Target, a YcaO domain-containing protein from Nitrobacteraceae (possibly one domain of it): MHRAKKNVEELEAIGLQRLRMRPGCRGVSCLTLTLDDDGEWSLVPYGLGSSDGDLIRRAALAVSHQMHDEFDLIADT

Starting design, a 76-residue minibinder: MKEFFELLIVFLKSKGMEKEASIVTEVLEELKGEKVSNAEILIKIIEKAEKNPDVDLDRFIPAFREFVRKELRKRQ

Predicted complex (target, then binder):
Amino acid sequence: MHRAKKNVEELEAIGLQRLRMRPGCRGVSCLTLTLDDDGEWSLVPYGLGSSDGDLIRRAALAVSHQMHDEFDLIADT
Amino acid sequence: MKEFFELLIVFLKSKGMEKEASIVTEVLEELKGEKVSNAEILIKIIEKAEKNPDVDLDRFIPAFREFVRKELRKRQ
């Protein structure tokens, strides 16, 4: 399985676009990427205000999981 | 897991961001002994920062992103 190589900013942008297409997530404007213990990564929304945070956070994790099959995170370029 | 955020605390202090470092410390203490992911820890940090007027999320997120890039470079 060949995965496209993307940096932090690229994954944040792709993830945000996909997240906003999911039910209840259209108002999300900000994601940040964090690293796990095992070298995996996750996208975390912030700046949610009074939005349904649990729904949006779960959707962001689902988007991250789908993206793990498509992209490898690289440091830069 | 604690190691990633412990290194973040050191990084934040090196930038003079003591209030932000304190929030991270508080979250790690609250989650001590719990099996949680880095994403869950970050969510808690963000939630606590949003409720604390002394902490500026607009300063924290760029610093956190810089830290992530630094850590990713170490793992090359």
């Amino acid at each position: 399985m060949h995965r496209a190589k993307k940096n932090v900013e690229e994954l944040e942008a792709i993830g945000l676009q996909r997240l906003r297409m999911r039910p209840g997530c259209r108002g999300v404007s900000c994601l940040t990427l964090t690293l796990d213990d095992d070298g995996e990564w996750s996208l975390v929304p912030y700046g949610l205000g009074s939005s349904d945070g649990d729904l949006i956070r779960r959707a962001a994790l689902a988007v991250s999981h789908q993206m793990h099959d498509e992209f490898d995170l690289i440091a830069d370029t | 897991m604690k190691e990633f955020f412990e290194l973040l605390i050191v990084f934040l202090k090196s930038k003079g961001m003591e209030k932000e470092a304190s929030i991270v410390t508080e979250v790690l203490e609250e989650l001590k002994g719990e099996k949680v992911s880095n994403a869950e820890i970050l969510i808690k940090i963000i939630e606590k920062a949003e409720k604390n007027p002394d902490v500026d999320l607009d300063r924290f997120i760029p610093a956190f992103r810089e830290f992530v890039r630094k850590e990713l470079r170490k793992r090359q």

The site centred on the target's strand residues Thr34, Leu35 and Val44, with Tyr46 in an adjoining loop and Leu73, Ile74 and Ala75 near the C-terminus. Around them lay the charged Glu9, Glu12, Arg57 and Asp76. The binder met this surface mainly through its third and fourth helices. All structures and outcomes here were computed, and none was measured in an assay.

Round 1 tried Ala39Gly/Leu42Met/Glu47Arg/Phe64Leu, which came out behind the starting design in the prediction. Binder Glu47 had formed a salt bridge with target Arg57. Arg47 paired with target Asp54 instead, but brought its positive charge close to Arg57. Leu64 lost the phenylalanine's packing on target Thr34, while Met42 kept the leucine's contacts and Gly39 made a backbone hydrogen bond to target Asp36. Repulsion or lost packing could have accounted for the setback.

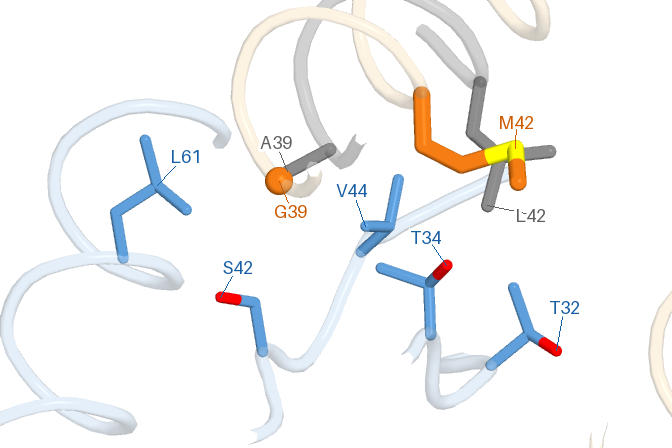
Ala39Gly and Leu42Met near target Thr34, Ser42 and Val44, with old side chains in gray, new ones in orange and target residues in blue. The close-ups each come from a single predicted structure, whose polar contacts are dashed; only those that persist from model to model count as bonds in the text.

In round 2, Arg73Ile was predicted to be neutral. The arginine's salt bridge with target Asp76 disappeared, and the isoleucine only grazed target Ala75. Binder Arg69 picked up Asp76, which may have compensated. The starting design remained the baseline.

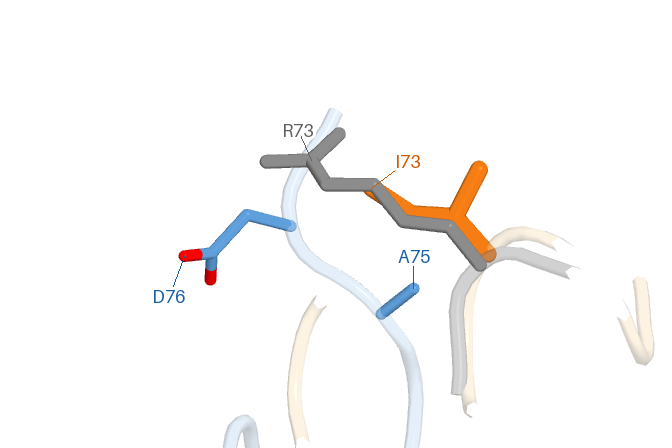
Arg73Ile beside target Ala75 and Asp76.

Round 3, Glu47Ala, also left the prediction about level and was not kept. Alanine gave up the salt bridge with target Arg57 and made no lasting contact. The pair apparently contributed little, as can happen when water competes for both charges.

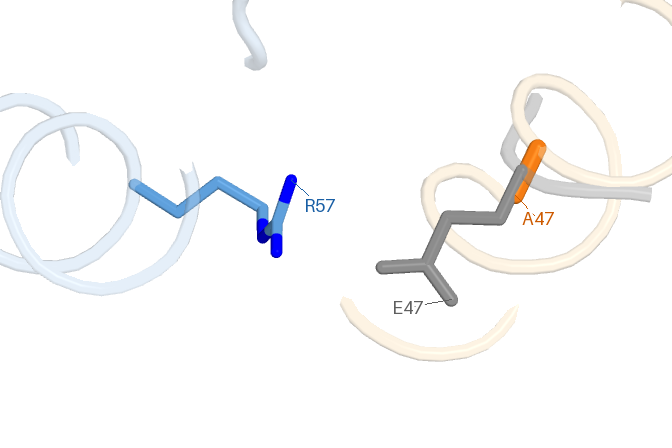
Glu47Ala beside target Arg57.

Leu42Glu, in round 4, was predicted to be neutral. The leucine had packed against target Thr34 and Val44, whereas glutamate kept only Val44, presumably through its methylene groups. The position seemed able to tolerate a charge, but the baseline was unchanged.

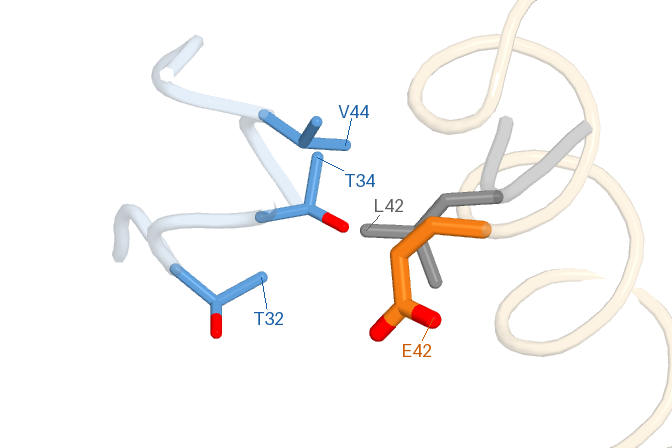
Leu42Glu with target Thr32, Thr34 and Val44.

Round 5 tested Ile43Ser, which came out ahead in the prediction and became the baseline. The isoleucine had rested against target Arg57, while serine only brushed that residue and Val44. No new contact explained the gain. One possibility is that a small side chain suited the space beside the charged arginine better than a bulky hydrophobic one.

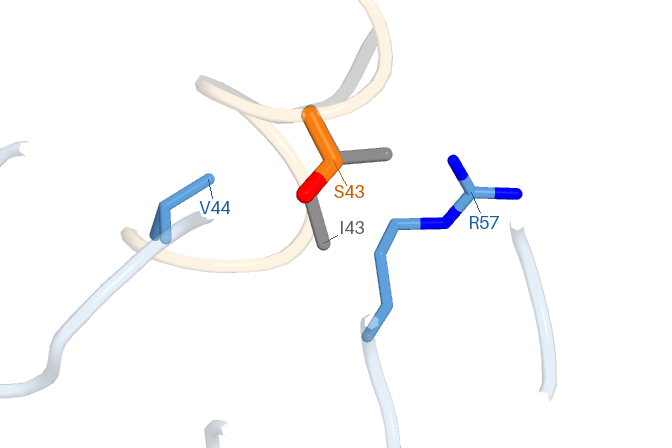
Ile43Ser near target Val44 and Arg57.

In round 6, Val10Glu/Ile61Met/Arg65Lys/Leu72Val was predicted to be beneficial, and all four mutations were carried forward. Flexible Met61 reached target Thr32 as well as Tyr46, which the isoleucine had already touched. Lys65 preserved the salt bridge with target Glu12 and added packing on Tyr46. Val72 held target Leu35, Leu73 and Ala75 but let go of Ile74, which binder Gln76 now contacted. Position 10 had no stable target contact before or after. Broader packing around Tyr46 may have helped, though no mutation could be credited alone.

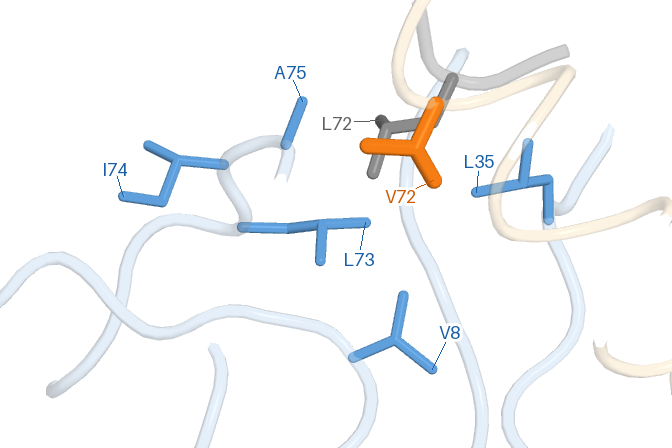
Leu72Val among target Val8, Leu35, Leu73, Ile74 and Ala75.

Round 7 introduced Ile46Tyr/Glu47Asp/Glu50Thr and came out far behind the baseline in the prediction. The binder's new tyrosine hydrogen-bonded to target Thr32 and spread over target Val44, Pro45 and Tyr46, where isoleucine had packed only on Tyr46. However, binder Met61 and Lys65 both lost their packing on target Tyr46, suggesting that the larger ring had crowded its neighbours. The shorter Asp47 no longer reached target Arg57, and Thr50 made no steady contact.

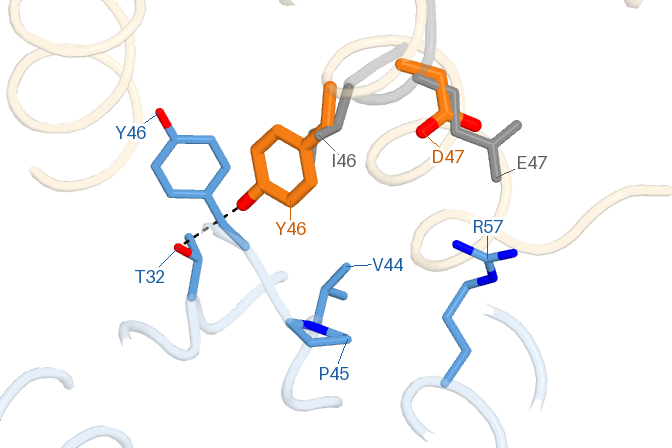
Ile46Tyr and Glu47Asp with target Thr32, Val44, Pro45, Tyr46 and Arg57.

Glu47Ala/Met61Ser/Val68Gly, in round 8, was predicted to be strongly deleterious. Ser61 kept target Tyr46 but lost Thr32, and Gly68 gave up the valine's light touch on target Val8 and Leu33. Binder Phe4, Phe64 and Lys65 also lost packing contacts. Since Glu47Ala alone had been neutral earlier, the other two mutations were likelier causes. Both removed hydrophobic bulk, and glycine tends to destabilise a helix.

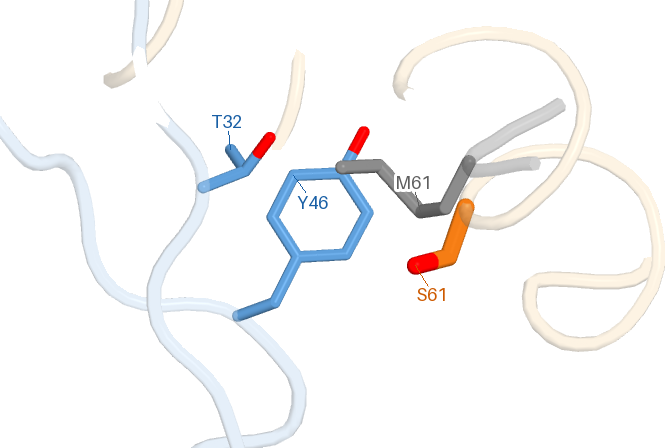
Met61Ser beside target Thr32 and Tyr46.

Round 9 brought Lys2Asn/Asp56Ser/Arg69Lys, which came out ahead in the prediction and formed the new baseline. By this stage binder Arg69 had only been skimming target Val8 and Asp76. Lysine formed salt bridges with both target Glu9 and Asp76. Positions 2 and 56 made no steady target contact in either form, so the double bridge was the most visible explanation, although the loop mutations may have acted indirectly.

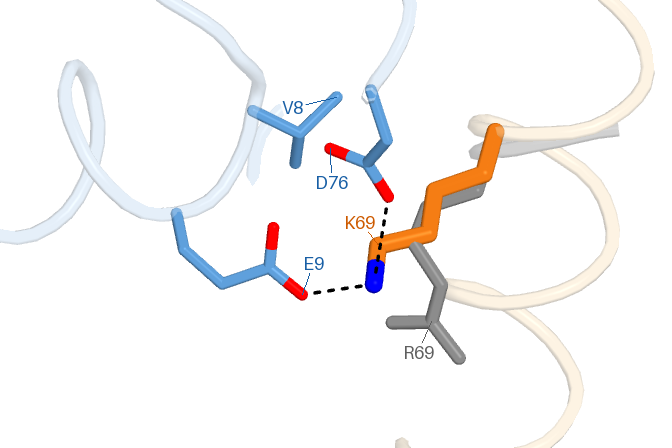
Arg69Lys near target Val8, Glu9 and Asp76.

In round 10, Glu50Asp/Arg73Val/Gln76Phe was predicted to be deleterious. Binder Gln76 had packed on target Ile74 and Ala75, and phenylalanine traded both for Leu73. Val73 only grazed target Ala75, on which the arginine had packed, and Asp50 lost a faint contact with the target's Gly47 and Leu48. Looser coverage of the target's C-terminal stretch may have been the cost.

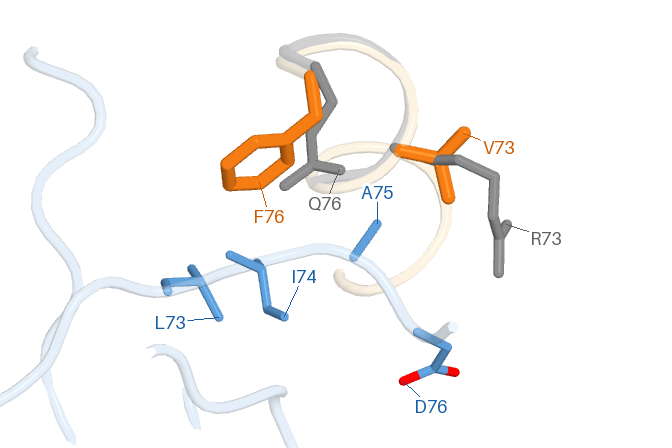
Gln76Phe and Arg73Val with target Leu73, Ile74, Ala75 and Asp76.

Round 11, Ile46Glu/Glu50Asp/Lys69Arg, fell behind in the prediction. Binder Glu46 hydrogen-bonded to the backbone of target Gly47 and Leu48 but gave up the packing on target Tyr46. Arg69 bridged to target Glu9 and packed on Val8, losing Asp76, while Asp50 again had no lasting contact. Binder Phe64 also slipped off target Thr34. The new hydrogen bonds apparently did not repay these losses.

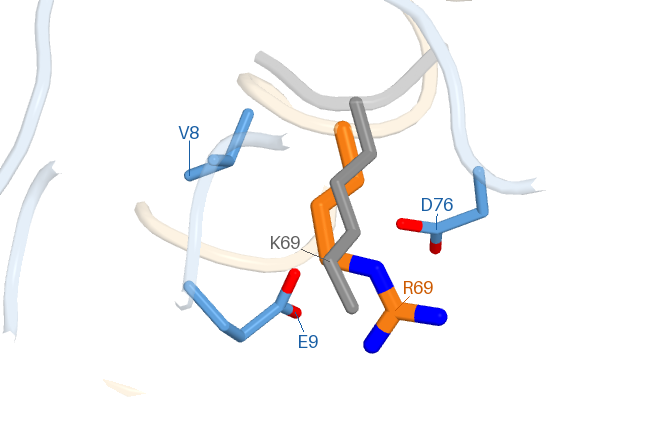
Lys69Arg near target Val8, Glu9 and Asp76.

Leu42Met/Ser43Ala/Arg73Phe, in round 12, was predicted to be neutral and was not adopted. Met42 touched the target strands more lightly than leucine had, Ala43 brushed target Val44 and Arg57 just as serine did, and Phe73 took over the packing on target Ala75. This suggested that the serine's hydroxyl was not essential.

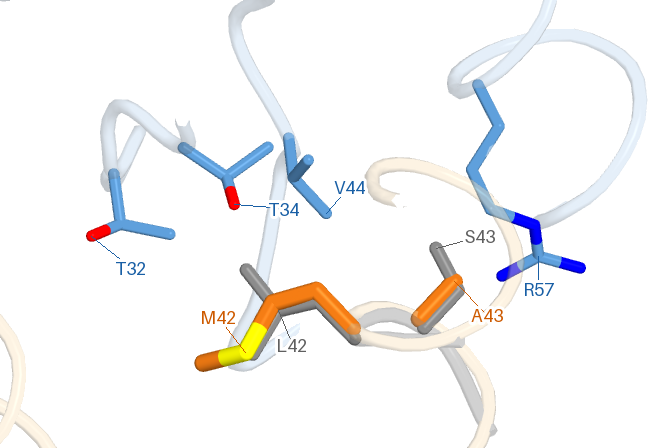
Leu42Met and Ser43Ala with target Thr32, Thr34, Val44 and Arg57.

In round 13, Ser43Ile/Glu50Asn/Met61Phe/Phe64Thr came out far behind in the prediction. Ile43 returned to target Arg57, undoing the mutation favoured in round 5. Thr64 lost the packing on target Thr34, and Asn50 had no steady partner. Phe61 touched the same target residues as methionine, Thr32 and Tyr46. The reversal and the loss of the ring at 64 were both plausible contributors.

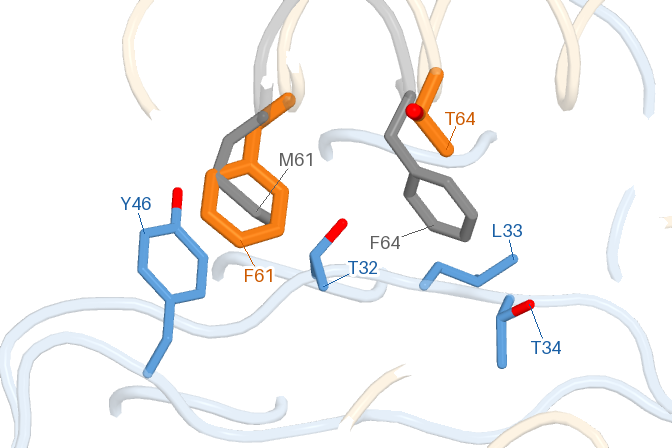
Met61Phe and Phe64Thr with target Thr32, Leu33, Thr34 and Tyr46.

Round 14 tried Leu42Tyr/Phe64Ala/Arg75Gln, predicted to be strongly deleterious. Tyr42 added target Thr32 to the leucine's contacts, but Ala64 no longer reached Thr34, and Gln75 barely met target Leu35, where the arginine had packed. An extra ring at 42 did not appear to make up for shortening two side chains that lay against the strand.

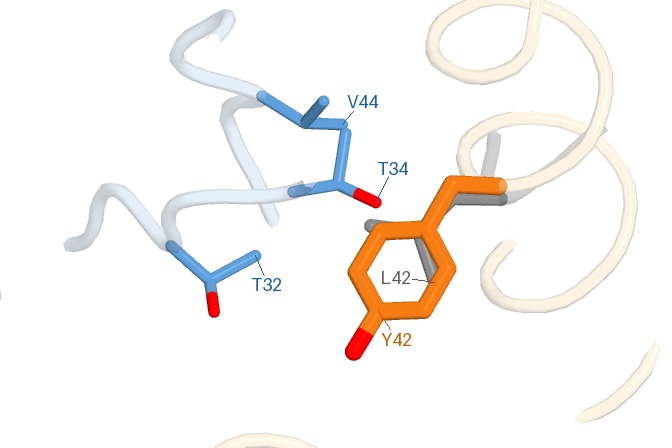
Leu42Tyr over target Thr32, Thr34 and Val44.

Ala39Asp, in round 15, made no appreciable difference to the prediction, so the baseline stood. Alanine had lightly touched several target residues, including Thr34, Ser42 and Val44. Aspartate packed on target Leu61 but found no salt bridge, which may be why its charge brought no benefit.

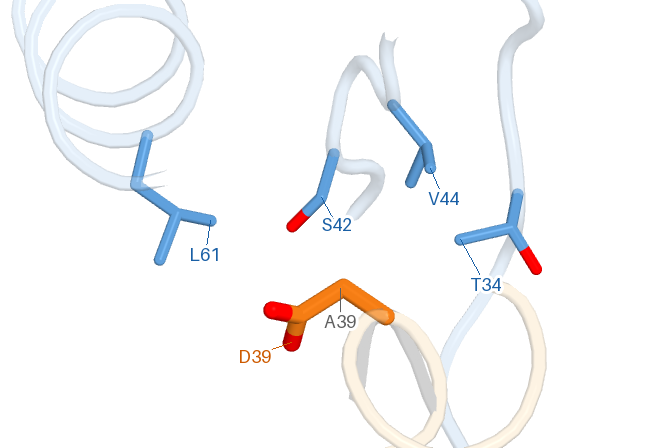
Ala39Asp among target Thr34, Ser42, Val44 and Leu61.

Round 16 combined Leu42Gly/Ser43Leu/Met61Trp and landed far behind in the prediction. Gly42 lost the packing on target Thr34 and Val44 and put a flexible residue into a helix. Leu43 pressed on target Val44 and Arg57, restoring hydrophobic bulk where its removal had been favoured. Trp61 kept target Tyr46 but lost Thr32. Any of the three could have contributed.

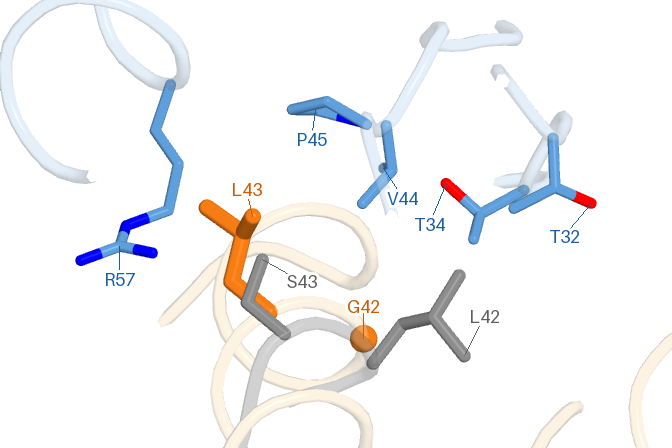
Ser43Leu and Leu42Gly with target Thr32, Thr34, Val44, Pro45 and Arg57.

In round 17, Ser43Asn was predicted to be neutral, and serine was retained. Asparagine packed on target Arg57, which serine had only brushed. Contact with the arginine therefore seemed harmless in itself, and the earlier trouble more likely lay in isoleucine's hydrophobic bulk or branched shape.

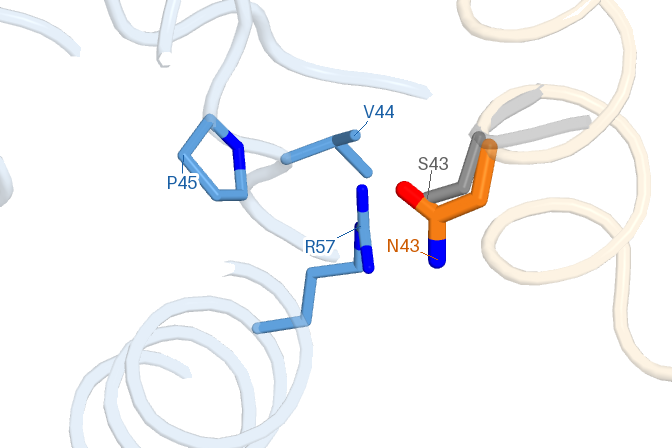
Ser43Asn near target Val44, Pro45 and Arg57.

The best design overall was the round 9 baseline, carrying Lys2Asn/Val10Glu/Ile43Ser/Asp56Ser/Ile61Met/Arg65Lys/Arg69Lys/Leu72Val. It came out far ahead of the start in the prediction, with a confidently modelled interface.

Final design: MNEFFELLIEFLKSKGMEKEASIVTEVLEELKGEKVSNAEILSKIIEKAEKNPDVSLDRFMPAFKEFVKKEVRKRQ

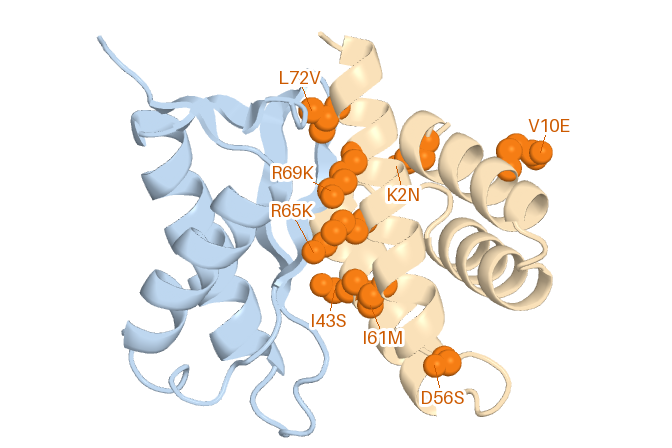
The whole final complex, with the target in pale blue, the binder in pale orange and the side chains that differ from the start as orange spheres.

The predictions favoured hydrophobic cover over the target's strands and Tyr46. Binder Leu42 and Phe64 lay on target Thr34, binder Ile46 and Met61 on target Tyr46, and binder Phe4, Val72 and Arg75 on target Leu35, whose backbone was hydrogen-bonded by binder Asn38. Every variant that replaced Ile46, Met61 or Phe64 fell behind, though always alongside other mutations. The safest choices were thus a medium aliphatic side chain at 46, methionine at 61 and an aromatic ring at 64.

At the edges, the favoured design placed Lys65 against target Glu12, Lys69 between target Glu9 and Asp76, and Gln76 on target Ile74 and Ala75. Binder position 43, beside target Arg57, did best with a small or polar residue. Positions 39, 42, 47 and 73 each tolerated some substitution without predicted gain. The predictions argued against bulky hydrophobic residues at 43 and, less directly, against glycine in the contacting helices, a positive charge facing target Arg57, and new contacts that came at the expense of packing on target Thr34 and Tyr46.